# Substitutions in an antibody Fv against a bacterial head-tail adaptor protein

Our target is a bacterial head-tail adaptor protein: MPAFSGALDLLFADPNLAQEAWHRDSEGQFTRIRIIMRRNDDVTTFGAARLVSETLRFDVRVSELPAPRPDEQILLGEETFLIQGEPIRDRERLIWTIEAAPA

We start from this Fv, with its heavy (H:) and light (L:) chains each numbered sequentially: VH: QVQLQESGPGLVKPSQTLSLSCTVSGGSISSSGNYWSWIRQYPGKGLEWIGYIINSGRTKYNPSLKSRITISQHTSENQFSLKLNSVTVADTAVYYCARHTAAPRPRDAKEIWGQGTMVTVSS VL: QSVLTQPPSASGSPGQSVTISCTGTSSDVGELILFSWYQHHPGKAPKLIISENKYRPSGVPDRFSGSKSGNTASLTVSGLQAEDEAEYYCSSQSPSNYWVFGGGTKLTVL

Every structure and outcome we discuss is a computed prediction, not a measurement.

## L:Leu32Val

We begin with L:Leu32Val; relative to the starting design, predicted binding is about unchanged. Valine shortens this CDR-L1 side chain by one carbon. Neither version settles convincingly on the target, so we have no contacts to compare, and the start remains the running best.

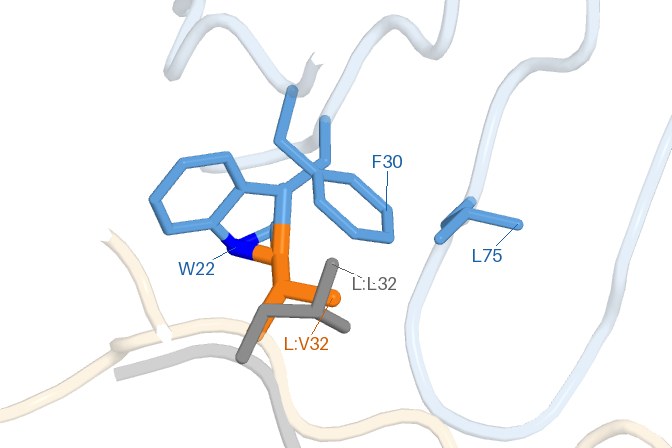
L:Leu32Val is shown with the old side chain in gray, the new in orange, and target residues Trp22, Phe30 and Leu75 in blue. In every panel, a dashed line is a polar contact in that particular model; the text follows the consensus of the predictions, so the two can differ.

## H:Tyr35Phe

The H:Tyr35Phe mutant is expected to keep roughly the affinity of the running best. Here CDR-H1 loses a hydroxyl and retains its aromatic ring. The docking is uncertain either way, so we learn little about that hydroxyl, and tyrosine stays.

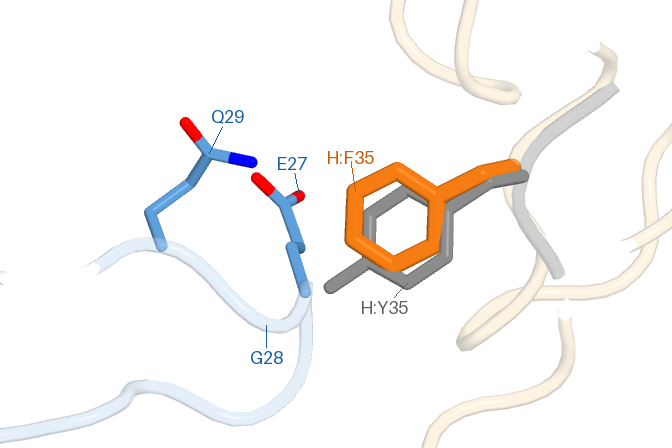
H:Tyr35Phe appears with target Glu27, Gly28 and Gln29, the old binder laid onto the new pose.

## L:Leu32Ile

Engineered into the running best, L:Leu32Ile tightens predicted binding. The Fv now takes a definite position on the target, yet the isoleucine itself makes no consistent contact, so the gain has no direct explanation. Perhaps a side chain of leucine's size with valine's branching shapes CDR-L1 favorably. We carry it forward.

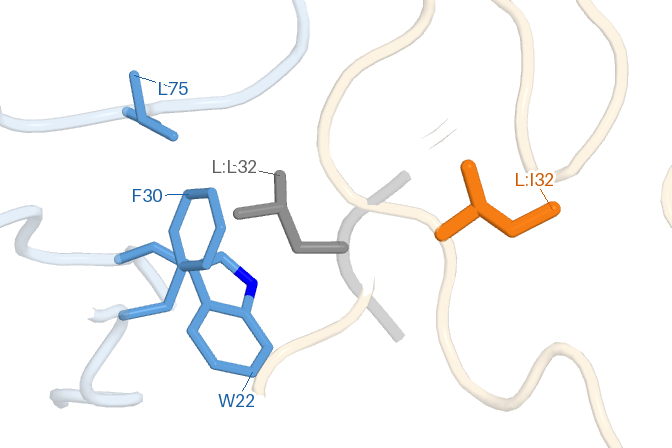
L:Leu32Ile appears with target Trp22, Phe30 and Leu75.

## L:Gln93Trp

The bottom line on L:Gln93Trp is much poorer predicted binding. This CDR-L3 glutamine hydrogen bonds to the target's Arg24, and with tryptophan the Fv can no longer be placed reliably. The large indole may simply not fit here.

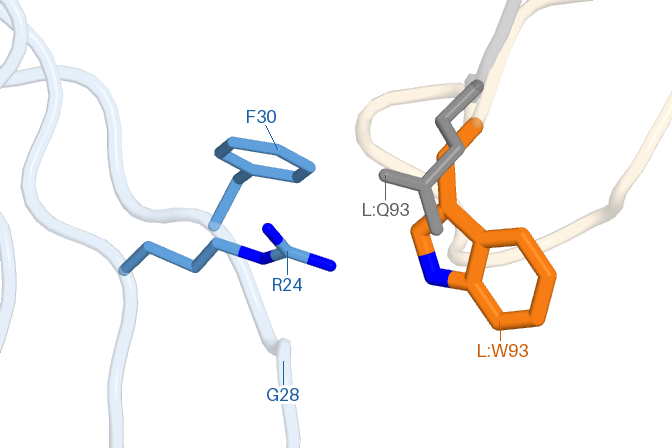
L:Gln93Trp is drawn with target Arg24, Gly28 and Phe30.

## L:Gln93Glu

Per the model, L:Gln93Glu probably lowers affinity a great deal. You might expect glutamate to turn the hydrogen bond with the target's Arg24 into a salt bridge, but the docking becomes uncertain instead. Since the shape hardly changes, we suspect the charge, which is costly to take out of water. Glutamine stays.

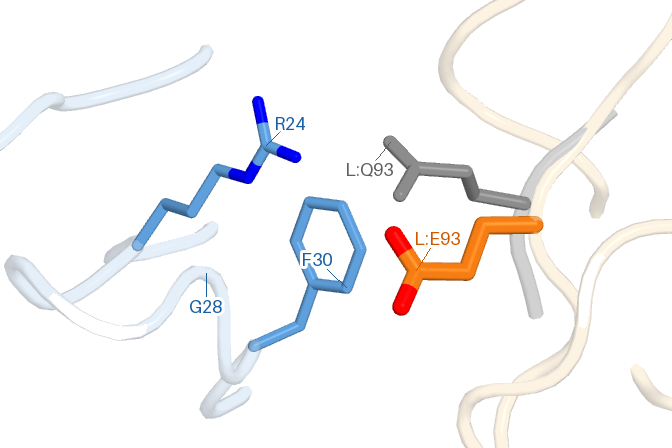
L:Gln93Glu is laid onto the earlier design's pose, with target Arg24, Gly28 and Phe30.

## L:Tyr55Leu

Judged against the running best, L:Tyr55Leu confers diminished predicted binding. This CDR-L2 tyrosine rests against the target's Thr80 and hydrogen bonds to its backbone. The leucine mutant has no clear binding mode, which suggests that hydrophobic bulk cannot stand in for a ring and hydroxyl. We keep tyrosine.

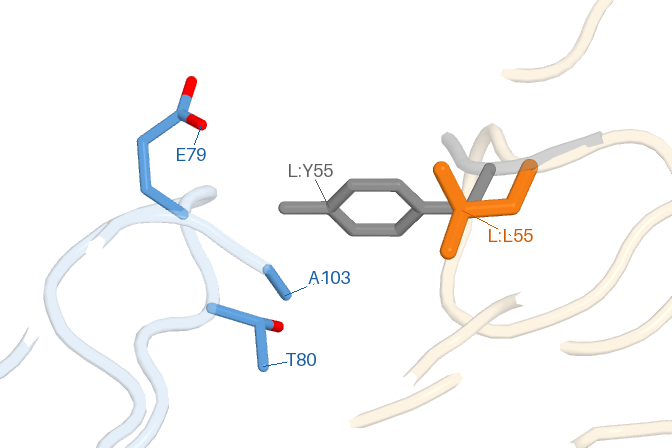
L:Tyr55Leu is shown with target Glu79, Thr80 and Ala103.

## H:Arg105Tyr

Next is H:Arg105Tyr; relative to the running best, modelled binding deteriorates. The arginine, in CDR-H3, only grazes the target's Leu82, yet tyrosine leaves the whole placement in doubt. So light a contact does not explain the loss.

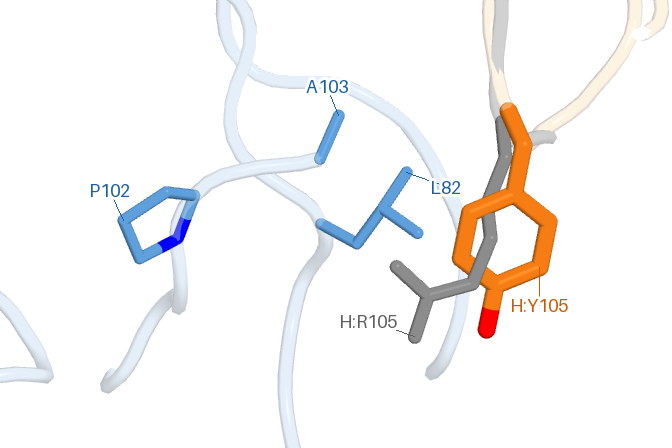
H:Arg105Tyr appears with target Leu82, Pro102 and Ala103.

## H:Arg105Ile

The H:Arg105Ile mutant is predicted to lose affinity. Isoleucine looks like a natural partner for the target's Leu82, but the arginine's glancing contact again gives way to an unresolved complex. With an aromatic and an aliphatic replacement both faring worse, charge or flexibility may matter here, and arginine stays.

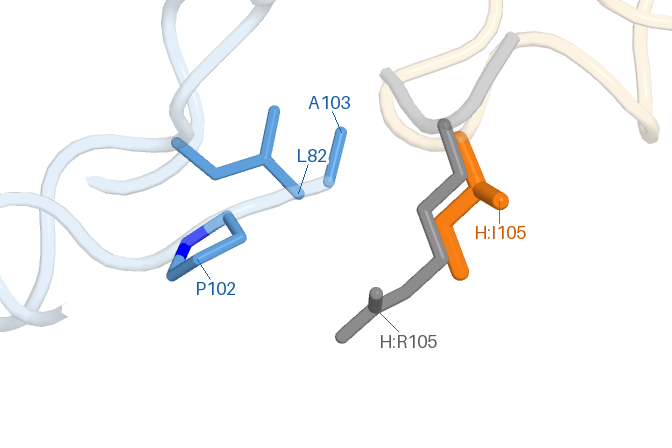
H:Arg105Ile is drawn with target Leu82, Pro102 and Ala103.

## L:Leu34Phe

Built into the running best, L:Leu34Phe loosens computed binding. This CDR-L1 leucine nestles against the target's Phe30 and Leu75, whereas the phenylalanine mutant finds no dependable position. Both residues are hydrophobic, so size or shape is the likely problem. We retain leucine.

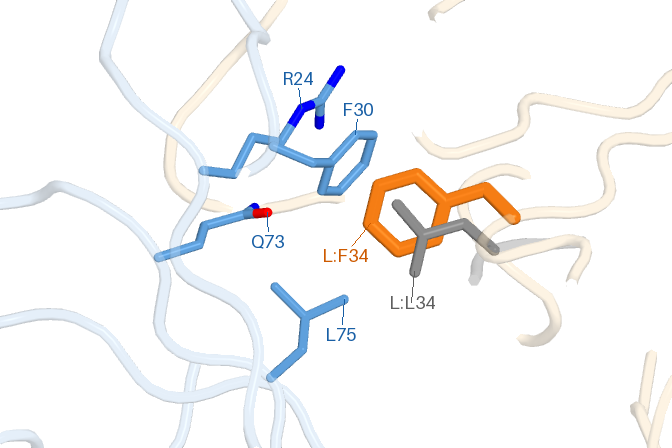
L:Leu34Phe is shown with target Arg24, Phe30, Gln73 and Leu75.

## L:Lys54Asn

For L:Lys54Asn, the upshot is far poorer predicted binding. The CDR-L2 lysine forms a salt bridge with the target's Glu79. Asparagine is shorter and neutral, and with it the docking loses definition. We infer that the charge pair helps anchor this loop, and lysine stays.

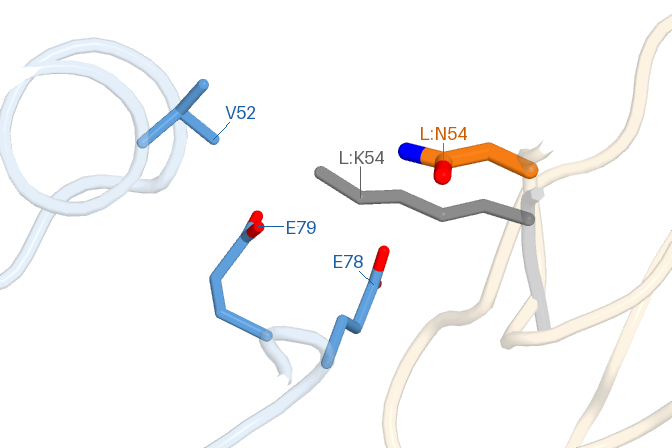
L:Lys54Asn is laid onto the earlier design's pose, with target Val52, Glu78 and Glu79.

## L:Gln93Ile

According to the model, L:Gln93Ile probably boosts affinity. We trade glutamine's hydrogen bond to the target's Arg24 for packing against the target's Phe30, so that bond is dispensable. Taken with tryptophan and glutamate, this suggests a position suited to a compact, uncharged side chain, preferably a hydrophobic one. L:Ile93 joins L:Ile32 in the running best.

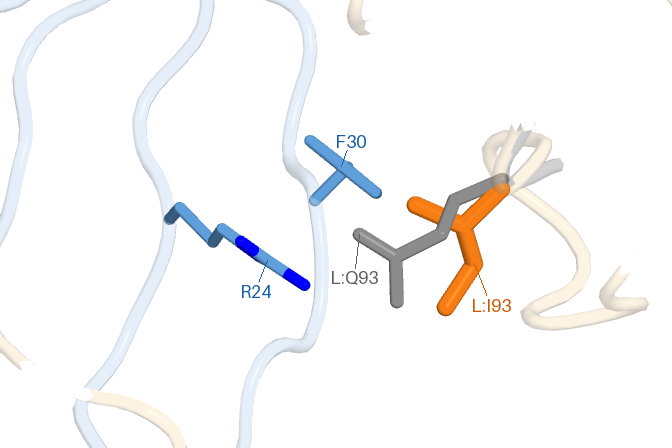
L:Gln93Ile appears with target Arg24 and Phe30.

## L:Asn97Arg

Compared with the running best, L:Asn97Arg confers sharply diminished predicted binding. This CDR-L3 asparagine hydrogen bonds to the target's Gln29, while the arginine mutant yields no trustworthy arrangement. A long, charged side chain may be a poor substitute for a short polar contact. Asparagine stays.

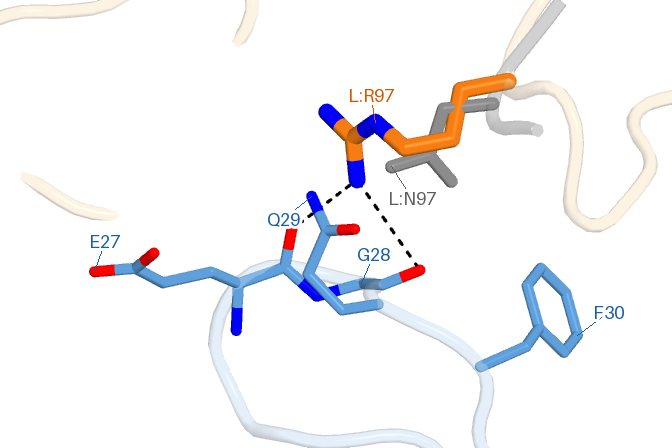
L:Asn97Arg is drawn with target Glu27, Gly28, Gln29 and Phe30.

## L:Pro95Lys

Now take L:Pro95Lys; relative to the running best, computed binding deteriorates severely. Proline lies against the target's Trp22, and with lysine the Fv's position becomes uncertain. Proline offers both a nonpolar ring and a restrained CDR-L3 backbone, and losing either could be responsible. We keep it.

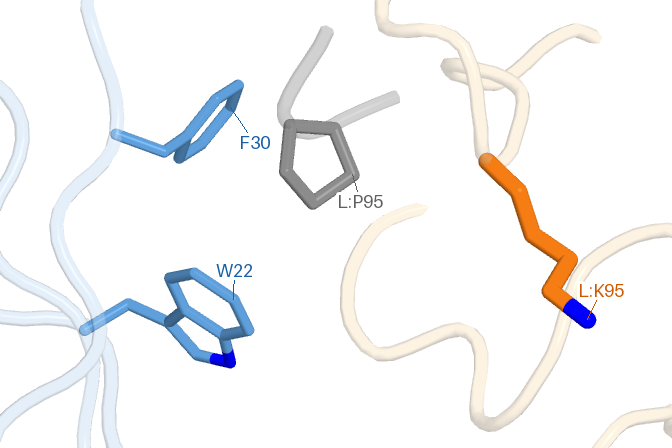
L:Pro95Lys is laid onto the earlier design's pose, with target Trp22 and Phe30.

## H:Ala102Leu

The H:Ala102Leu mutant is expected to gain affinity. Alanine at this CDR-H3 position has no lasting contact with the target, but leucine reaches the target's Glu27. Remember that even glutamate has methylene groups to pack against. Elsewhere, L:Tyr55 gains a hydrogen bond to the target's Glu79, so part of the benefit may be indirect. This mutant becomes the running best.

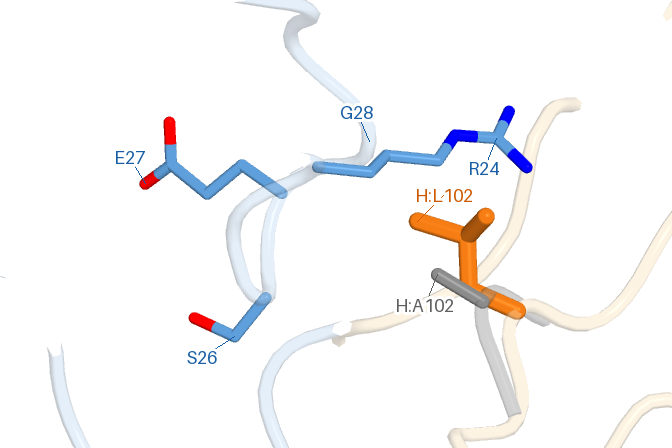
H:Ala102Leu is shown with target Arg24, Ser26, Glu27 and Gly28.

## L:Asn97Leu

Introduced into the running best, L:Asn97Leu greatly loosens predicted binding. In the current complex, asparagine hydrogen bonds to the backbone of the target's Gly28 and leans on its Phe30. Leucine packs against the target's Gly28, Gln29 and Phe30, but its side chain cannot hydrogen bond.

Over in CDR-L2, L:Asn53 loses its packing and backbone hydrogen bond with the target's Glu78, and L:Tyr55 loses its bond to the target's Glu79. The new packing seems to come at the price of shifting the Fv, and we keep asparagine.

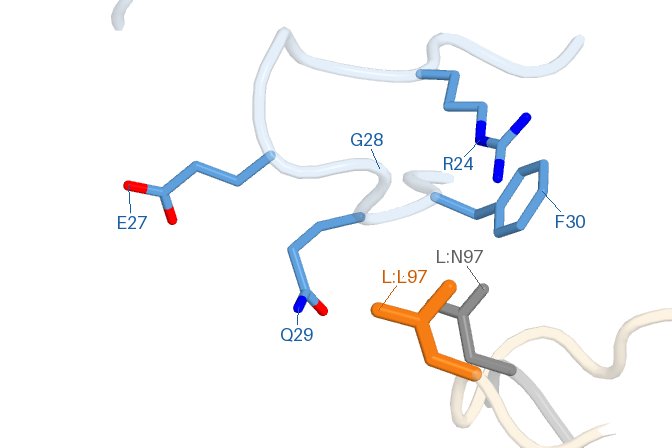
L:Asn97Leu appears with target Arg24, Glu27, Gly28, Gln29 and Phe30.

## L:Tyr55Ala

The bottom line on L:Tyr55Ala is much weaker predicted binding. Tyrosine now hydrogen bonds to the target's Glu79 and Thr80 backbone while resting against that threonine; alanine sustains none of this. L:Glu52 also loses its hydrogen bond to the target's Thr80, and L:Asn53 lets go of the target's Glu78. The tyrosine appears to support its CDR-L2 neighbors, and it stays.

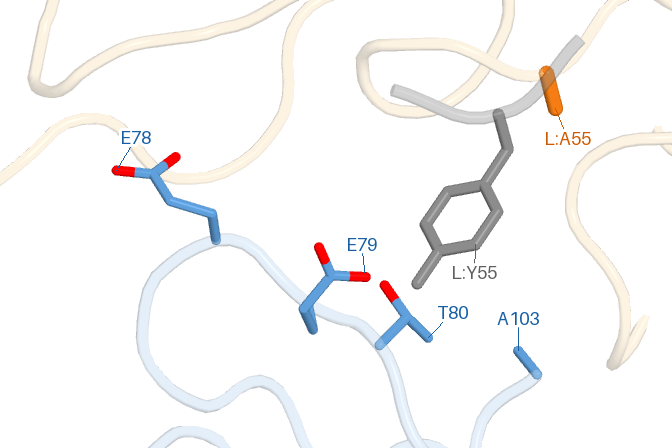
L:Tyr55Ala is drawn with target Glu78, Glu79, Thr80 and Ala103.

## L:Leu32Ile, L:Gln93Ile and H:Ala102Leu together

The best design overall carries these three substitutions: VH: QVQLQESGPGLVKPSQTLSLSCTVSGGSISSSGNYWSWIRQYPGKGLEWIGYIINSGRTKYNPSLKSRITISQHTSENQFSLKLNSVTVADTAVYYCARHTLAPRPRDAKEIWGQGTMVTVSS VL: QSVLTQPPSASGSPGQSVTISCTGTSSDVGEIILFSWYQHHPGKAPKLIISENKYRPSGVPDRFSGSKSGNTASLTVSGLQAEDEAEYYCSSISPSNYWVFGGGTKLTVL

It is predicted to bind far better than the start, although our confidence in its modelled interface is only moderate.

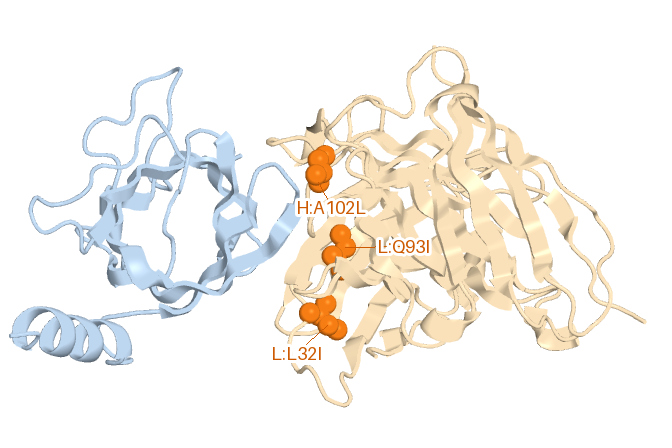
The whole final complex is shown with the target in pale blue, the binder in pale orange, and the side chains that differ from the start as orange spheres.

So what does this target want from a binder? Over its Trp22, Phe30 and Leu75, the predictions favor modestly sized nonpolar side chains: L:Ile33, L:Leu34, L:Ile93 and L:Pro95. Alongside them, they favor the small, polar L:Asn97 against the target's Gly28 backbone, and L:Ile32, which seems to act indirectly.

Along the target's Glu78 to Thr80, they favor a positive charge at L:Lys54 and a hydrogen-bonding aromatic at L:Tyr55. In CDR-H3, they favor the reach of H:Leu102 toward the target's Glu27, and keeping H:Arg105, which ends up against the target's Leu82.

Other modelled contacts remain untested by substitution. They include salt bridges from L:Glu31 and L:Glu52 to the target's Arg32 and Arg24, respectively, the hold of L:Asn53 on the target's Glu78, and packing by H:Pro104 and H:Pro106.

Finally, the predictions argue against putting bulky aromatics in place of L:Leu34 or L:Ile93, against the charges tried in CDR-L3, and against trading away L:Lys54, L:Tyr55, L:Asn97 or H:Arg105. They reward added hydrophobic packing where the polar contacts of CDR-L2 stay intact.